The target is L-aspartate dehydrogenase.

Target sequence: MAGTKRIRVGVVGCGAIGSEICKAIDGSKLESELELRFLVDNHPERIERLCESLKRKPEIIKYDSTGLEEILEAVDLVVECASQAAVREFVVPALRQGKDAMILSVGALLCEPGLFEEVERLSGTKGCKVYIPSGAVAGVDGLKSAAGLGDTGGGGDGGSGVRSVELTTRKPPRGFEGNKYVKQQGINLASIKQGKRAETLFEGSAREAVRHFPENVNVAASLSLAGLGPEATRVRIVADPSAVRNVHEVEVLGEFGRLFVRVENVPSRANPKTSFLAALSAIATLRGILSPLRVGT

Starting binder: MTKEEVFDILLEELMDRNADEVEIDGFPKGDKWLAFADFFQNGQELDIKVVVPLSDNEEEAKKTIKAQIDEFEKEVAAKQ

This is the structural model for those sequences.
Amino acid sequence: MAGTKRIRVGVVGCGAIGSEICKAIDGSKLESELELRFLVDNHPERIERLCESLKRKPEIIKYDSTGLEEILEAVDLVVECASQAAVREFVVPALRQGKDAMILSVGALLCEPGLFEEVERLSGTKGCKVYIPSGAVAGVDGLKSAAGLGDTGGGGDGGSGVRSVELTTRKPPRGFEGNKYVKQQGINLASIKQGKRAETLFEGSAREAVRHFPENVNVAASLSLAGLGPEATRVRIVADPSAVRNVHEVEVLGEFGRLFVRVENVPSRANPKTSFLAALSAIATLRGILSPLRVGT
Amino acid sequence: MTKEEVFDILLEELMDRNADEVEIDGFPKGDKWLAFADFFQNGQELDIKVVVPLSDNEEEAKKTIKAQIDEFEKEVAAKQ
């Protein structure tokens, strides 16, 4: 057997998520199939620390996008786990060169005008793949399956076999201080805090919600892209005085029945791994690309 | 100071300033902790690096972190 070509991977973002992805690529289970070729982070100390934990240091280290076109020749897949701005800065150029991409800052696709359409167009015309892992959201597989029913011609409204997708996000009232929409609506957060009763601050489409609550956008984006799109995905934002952290509740109704998922992020002050699930979903996506045996949708 | 203690202080200070979706990582380097946070504040996506001496007690670390976040916010405000 002549040498098997490995997939050459560039990772953009070396924080908690990106470092876990890099360690997995460098690990004994994936190193025969994947090669970490470049790292990007605007904090050199993150890169230095990560490289100390790697068996093999990547050949290319960058702190910004200078010279990116030439560097992209050395990779097959770009994994973005840095920021919404990084999607346009690193992923779009990768797609223009026909490289595959993985996007963890999914909210960029809803928030930056024209970006989703450009990514979709480039992937189609260049024949490259764009992977959007489930991230910190559960139930994406059930939603994708239910939405596929509409593709078999069983469609009603929307043609998808899904009647509704609703995301409810709950946060403590203090998490909304300074929010322009909350102020413009005359909502009294102090009164909600004192009343000890949850109140709905916003109800609308995912498209509308990201204009007012961009901080929630990754979960809304993931569900929108997997399901009915940002215009038809419903979002409810709740100020809950009893909430300690963000709670996300997803409900999907359709011909299949009902799916309900609640994600409760109760951070341990001793456990800095609250973002770890996003890294794990990216690693699982990488394994899915490589493996002939695939479990789940 | 432990990693968890530094992270807790950074998280609490950012949350008190209406930061949301805060992700923190960090590690010791020399005689200091380096802690990084990626977060949203007032609809803006931001990231910060703070440096805390390993020798700080909790009260000292809180003051050190607050001062660095204060300076960071001045820098952000100066850009618009």
């Amino acid at each position: 057997m002549a040498g098997t070509k490995r997939i050459r991977v560039g990772v953009v973002g070396c924080g908690a998520i990106g470092s876990e992805i890099c360690k997995a690529i460098d690990g004994s289970k994936l190193e025969s199939e994947l090669e970490l070729r470049f790292l990007v982070d605007n904090h050199p100390e993150r890169i230095e620390r990560l490289c100390e934990s790697l068996k093999r240091k990547p050949e290319i280290i960058k702190y910004d996008s200078t010279g990116l076109e030439e560097i992209l020749e050395a990779v097959d897949l770009v994994v973005e786990c840095a920021s919404q701005a990084a999607v346009r800065e690193f992923v779009v150029p990768a797609l223009r060169q026909g490289k595959d991409a993985m996007i963890l800052s999914v909210g960029a696709l809803l928030c930056e005008p024209g970006l989703f359409e450009e990514v979709e167009r480039l992937s189609g015309t260049k024949g490259c793949k764009v992977y959007i892992p489930s991230g910190a959201v559960a139930g994406v597989d059930g939603l994708k399956s239910a939405a596929g029913l509409g593709d078999t011609g069983g469609g009603g409204d929307g043609g998808s076999g899904v009647r509704s997708v609703e995301l409810t996000t709950r946060k403590p009232p203090r998490g909304f201080e300074g929010n322009k929409y909350v102020k413009q609506q005359g909502i009294n957060l102090a009164s909600i805090k004192q009343g000890k009763r949850a109140e709905t601050l916003f109800e609308g489409s995912a498209r509308e919600a990201v204009r007012h609550f961009p901080e929630n956008v990754n979960v809304a984006a993931s569900l929108s892209l997997a399901g009915l799109g940002p215009e038809a995905t419903r979002v409810r934002i709740v100020a809950d005085p009893s909430a300690v952290r963000n709670v996300h509740e997803v409900e999907v109704l359709g011909e299949f029945g009902r799916l309900f998922v609640r994600v409760e992020n109760v951070p341990s002050r001793a456990n800095p791994k609250t973002s770890f699930l996003a890294a794990l979903s990216a690693i699982a996506t990488l394994r899915g690309i490589l493996s002939p045996l695939r479990v789940g949708t | 100071m432990t990693k968890e203690e530094v992270f807790d202080i950074l998280l609490e200070e950012l949350m008190d300033r209406n930061a949301d979706e805060v992700e923190i990582d960090g590690f010791p380097k020399g005689d200091k902790w380096l802690a990084f946070a990626d977060f949203f504040q007032n609809g803006q996506e931001l990231d910060i690096k703070v440096v805390v001496p390993l020798s700080d007690n909790e009260e000292e670390a809180k003051k050190t972190i607050k001062a660095q976040i204060d300076e960071f916010e001045k820098e952000v405000a100066a850009k618009q």

All structures and effects described here come from computation, and none was measured in an experiment.

## Two positions in the third strand

The binder's Glu45 rests against target Ser83 and hydrogen-bonds to the Gln84 backbone, while its Asp47 hydrogen-bonds to target His43. What happens with E45Y+D47Q?

Predicted affinity decreases sharply, and the mutant has no reliable modelled placement on the target. Those hydrogen bonds may depend on compact acidic side chains, though neither mutation can be blamed individually.

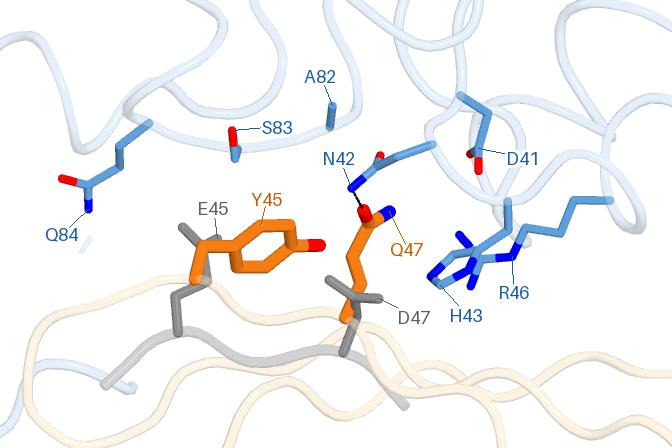
E45Y+D47Q near target His43, Ser83 and Gln84, with old side chains gray, new ones orange and target residues blue. Each close-up shows one of several predicted models, with close polar atoms joined by dashes; some don't hold up in repeat predictions, and the text doesn't count them.

## Position 8 in the helix

Asp8, in the binder's first helix, lies against target Arg269. How does D8W compare with the starting design?

Predicted affinity is essentially unchanged. Trp8 spreads over target Pro267, Ser268 and Arg269, and further contacts appear elsewhere, but the added surface may only offset the loss of a negative charge beside arginine.

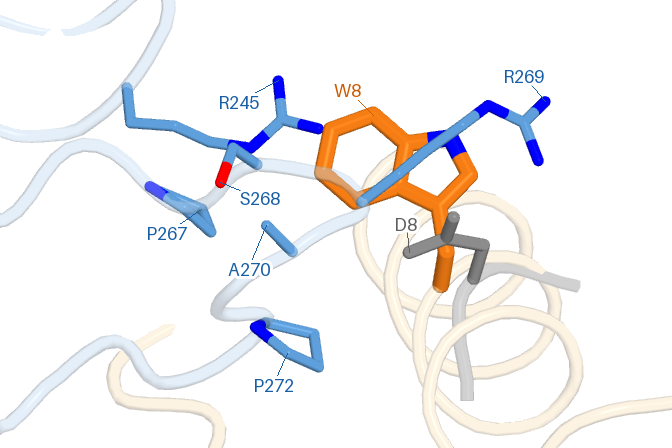
D8W near target Pro267, Ser268 and Arg269.

## Aromatics in the first strand

The binder's Glu23 touches target Ser275, and its Asp25 meets Gly15 and Ala16 while forming a salt bridge with Arg46. What does E23Y+D25W do?

The pair is predicted to diminish binding greatly, leaving no dependable model of the complex. Losing the salt bridge and crowding the interface with large rings are both plausible causes.

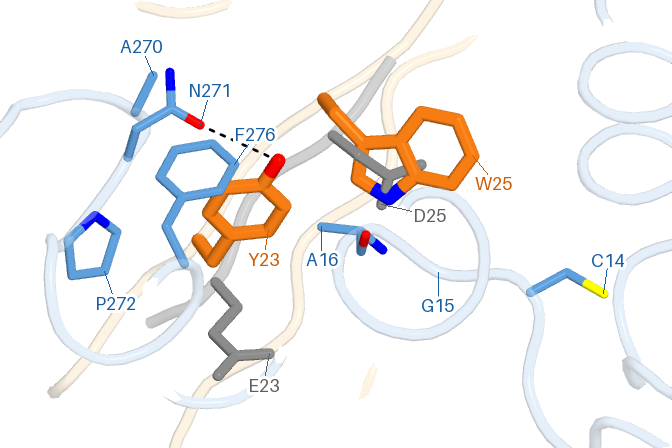
E23Y+D25W near target Gly15 and Ala16.

## Position 27, branched

Phe27, in the binder's first strand, lies across Glu45, Arg46 and Arg49 of a target helix. How does F27I fare?

Predicted affinity decreases. Ile27 still reaches target Glu45 and Arg49 but loses Arg46, suggesting that a broad, flat ring covers these long side chains better. The starting sequence remains the working design.

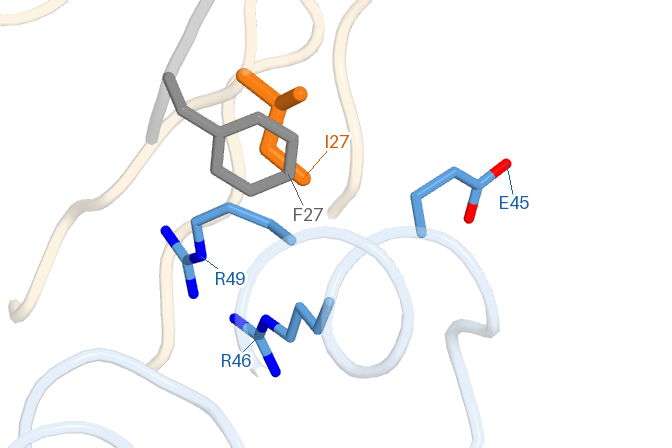
F27I beside target Glu45, Arg46 and Arg49.

## Positions 11 and 42

The binder's helical Leu11 has no persistent target contact, and its loop residue Asn42 only grazes target Gly178. Does L11Y+N42Q matter?

It is predicted to boost binding, and this mutant becomes the working design. The new side chains engage the target no more than the old ones, so their own contacts do not explain the gain. Elsewhere, binder Glu12 and Met15 now reach target Arg174 and binder Asn18 reaches Gly178, while binder Glu21 leaves Glu215. A small shift in fit may be responsible, but neither mutation can be credited alone.

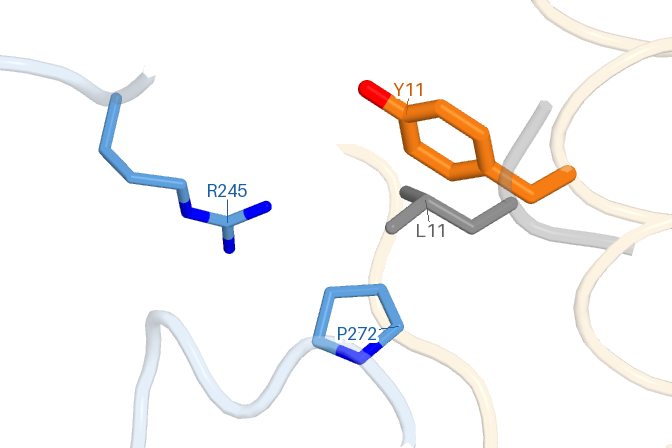
L11Y near target Arg245 and Pro272.

## Position 40 in the second strand

The binder's Phe40 sits against target Glu215. What follows from F40W?

Predicted affinity increases, and the working design takes on this mutation too. Trp40 keeps target Glu215 and adds Gln84 and Pro214, while binder Glu21 regains Glu215. The larger ring probably spans a surface that phenylalanine only partly covers.

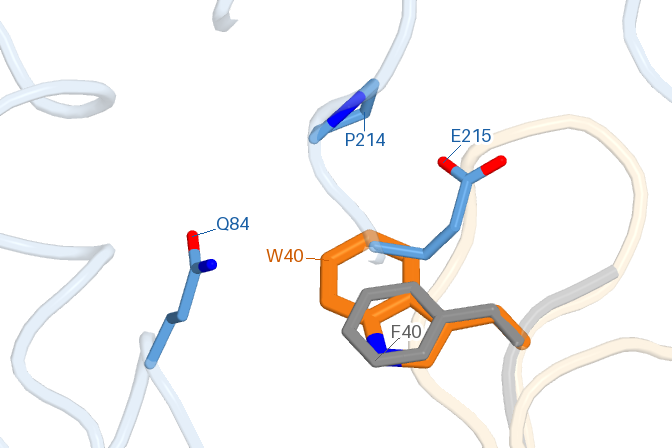
F40W among target Gln84, Pro214 and Glu215.

## Positions 15 and 45

In the working design, Met15 leans on target Arg174, and Glu45 touches target Ser83 and hydrogen-bonds to the Gln84 backbone. What comes of M15L+E45K?

A large decrease in predicted affinity follows. Leu15 has no lasting contact, and Lys45 keeps only target Ser83. Binder Asp20 and Glu21 also lose contacts. Lysine cannot accept a hydrogen bond as glutamate does, which may matter, although the leucine could share the blame.

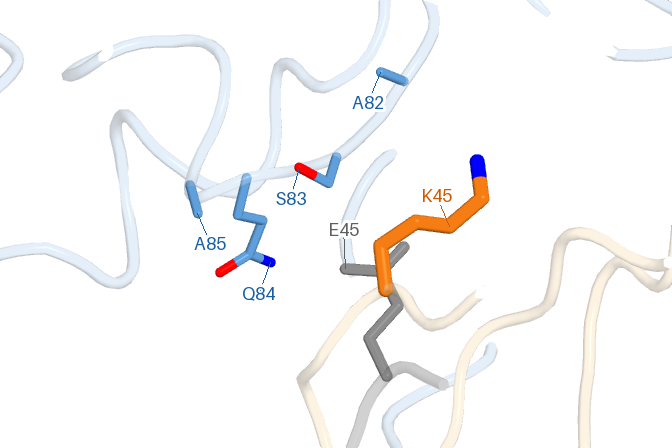
E45K beside target Ser83 and Gln84.

## Tryptophan 15 and arginine 18

The binder's Met15 meets target Arg174, and Asn18, in the following loop, lies against target Glu177 and Gly178. How does M15W+N18R compare?

This mutant is predicted to diminish binding. Trp15 retains target Arg174, and Arg18 touches Gly178 and hydrogen-bonds to the Glu177 backbone. However, binder Asp20 loses target Gly175, and binder Glu21 loses its hydrogen bond to Asn216. Together, the bulky replacements may displace the loop.

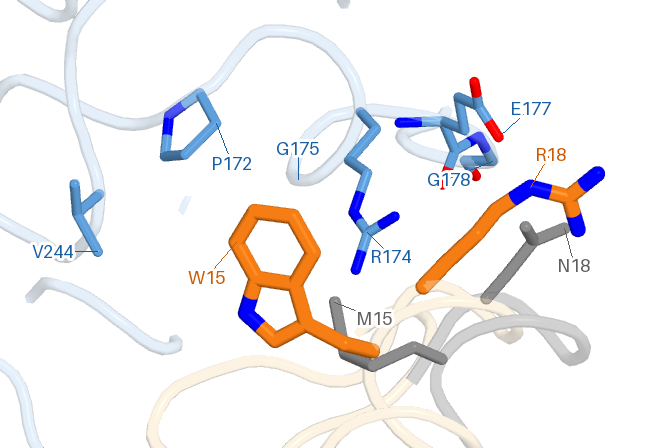
M15W+N18R near target Arg174, Glu177 and Gly178.

## Position 29 in the first strand

The binder's Lys29 forms a salt bridge with target Glu48. What is the effect of K29Y?

Predicted affinity holds about level. Tyr29 hydrogen-bonds to target Glu48 and rests against both it and Glu45, apparently an even exchange for the charge pair. The working design keeps lysine.

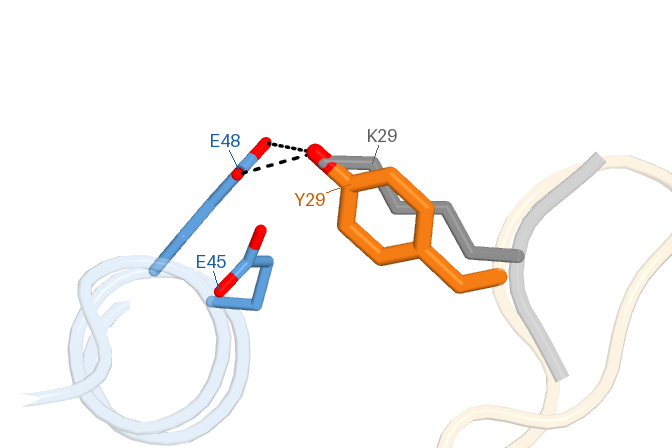
K29Y beside target Glu45 and Glu48.

## Tyrosine 15 and serine 18

Again, binder Met15 touches target Arg174, and binder Asn18 touches Glu177 and Gly178. What about M15Y+N18S?

There is little change in predicted affinity, and neither mutation is kept. Tyr15 preserves the arginine contact, while Ser18 only brushes the target loop. Close contact at position 18 may be dispensable, unless the tyrosine compensates.

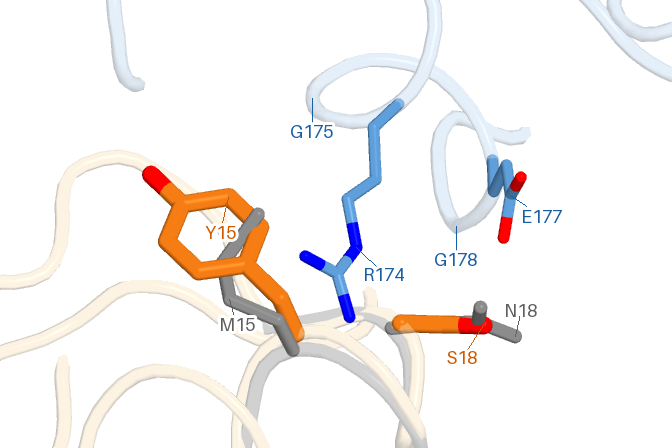
M15Y+N18S near target Arg174, Glu177 and Gly178.

## Position 48 in the third strand

The binder's Ile48 makes only glancing contact with target His43. Does I48V register?

Predicted affinity stays about the same. Val48 is similarly peripheral, so trimming a methyl group probably costs little, even though binder Asp25 slips away from target Gly15.

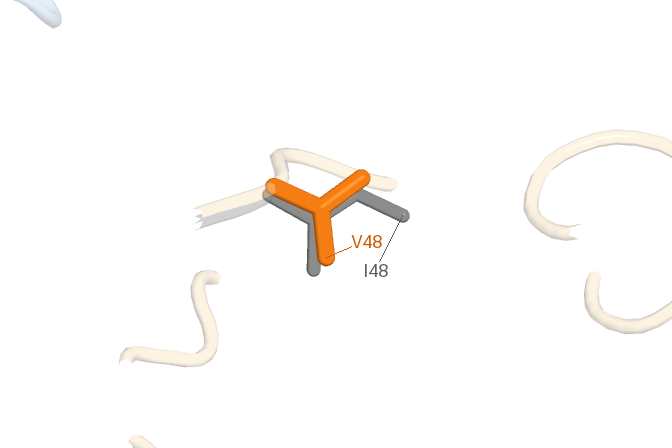
I48V, with no target residue close enough to be drawn.

## A shorter acid at position 23

In the working design, Glu23 skims target Ile17, Lys273, Thr274 and Ser275. What does E23D bring?

The mutant is predicted neither to boost nor to diminish binding appreciably. Asp23 hydrogen-bonds to target Ser275, and binder Phe7 reaches Ala270. A new hydrogen bond may add little when it replaces one to water.

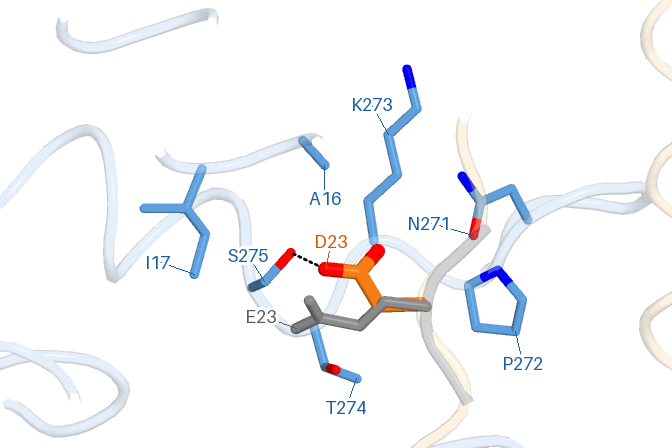
E23D near target Ile17, Lys273, Thr274 and Ser275.

## Position 27, enlarged

The binder's Phe27 still covers target Glu45, Arg46 and Arg49. How does F27W fare?

Predicted affinity hardly moves, and phenylalanine stays. Trp27 covers the same residues, including the Arg46 that isoleucine misses, so either ring seems sufficient. Elsewhere, binder Asp8 gains a salt bridge with target Arg269, and binder Asp25 loses Gly15.

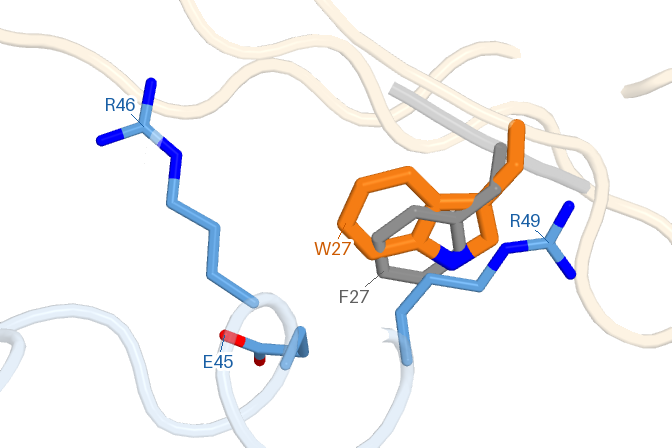
F27W beside target Glu45, Arg46 and Arg49.

## Histidine at position 18

The binder's Asn18 adjoins target Glu177 and Gly178. What does N18H do on its own?

It leaves predicted affinity much as it was. His18 keeps these contacts and adds a hydrogen bond to target Glu177. Like the serine mutant, this suggests a position that tolerates modest polar side chains.

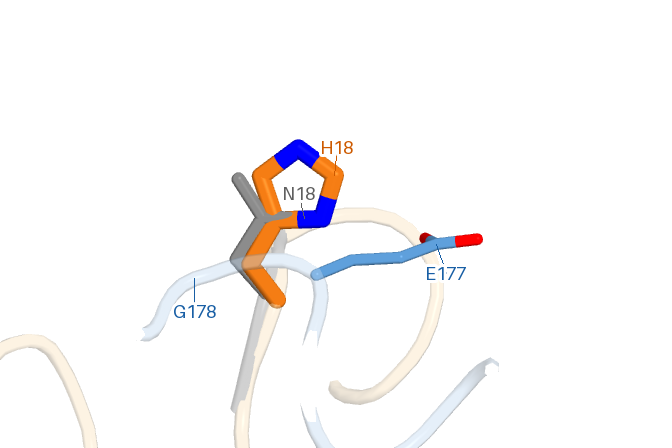
N18H beside target Glu177 and Gly178.

## Positions 21 and 23

The binder's loop residue Glu21 forms a salt bridge with target Lys171, hydrogen-bonds to Asn216 and Asn246, and touches Glu215. Its Glu23 lightly meets the area around target Ser275. What results from E21F+E23K?

Predicted affinity decreases steeply. Phe21 retains only target Glu215, and Lys23 finds no stable partner. Binder Met15 and Asp16 lose target Arg174, and binder Asn18 loses Glu177. Dismantling the polar network of Glu21 is a likely cause, though reversing the charge near target Lys273 may contribute.

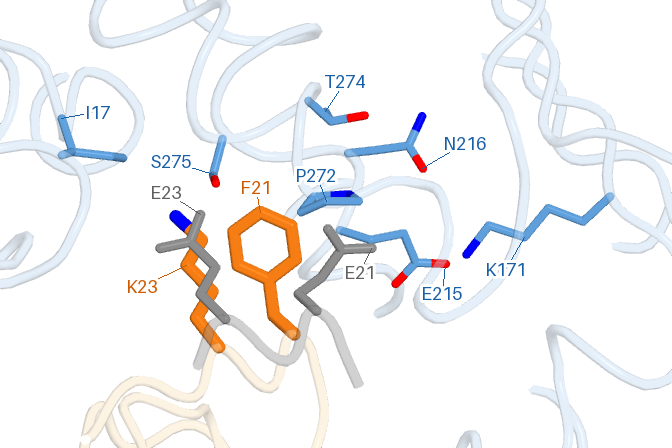
E21F+E23K near target Lys171, Glu215, Asn216 and Ser275.

## What the target wants

The best design carries L11Y+F40W+N42Q. Its modelled interface is confident, and its predicted affinity is far higher than that of the starting binder.

Final binder: MTKEEVFDILYEELMDRNADEVEIDGFPKGDKWLAFADFWQQGQELDIKVVVPLSDNEEEAKKTIKAQIDEFEKEVAAKQ

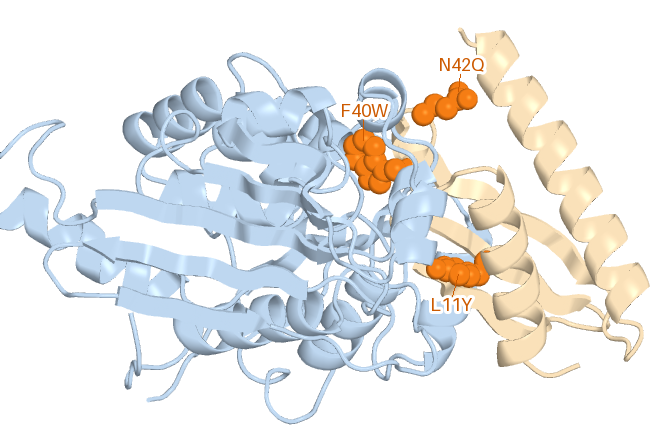
The final complex, with the target pale blue, the binder pale orange and side chains that differ from the start as orange spheres.

The predictions favor aromatic rings at two binder positions: tryptophan at 40, spanning target Gln84, Pro214 and Glu215, and phenylalanine or tryptophan at 27, across target Glu45, Arg46 and Arg49. They also favor Tyr11 and Gln42 together, for reasons that remain unclear.

Much of the remaining interface is polar. Binder Glu12 and Asp16 pair with target Arg174, Asp20 and Glu21 with Lys171, and Asp25 and Asp38 with Arg46. Binder Glu45 hydrogen-bonds to the target's Gln84 backbone, and binder Asp47 to target Asn42 and His43. Facing the target's acidic Glu45 and Glu48 are binder Lys49 and Lys29, with tyrosine an equal alternative at 29. These assignments rest largely on modelled contacts, since few of the residues are changed alone.

Binder positions 8, 18 and 48 allow some variation without predicted gain, and 23 accepts either acid. The predictions argue against isoleucine at 27, and against pairing tryptophan at 15 with arginine at 18. Above all, they disfavor replacing the acids at 21, 23, 25, 45 and 47 with aromatic, basic or neutral side chains: every mutant that does so loses much predicted affinity, although each carries two mutations.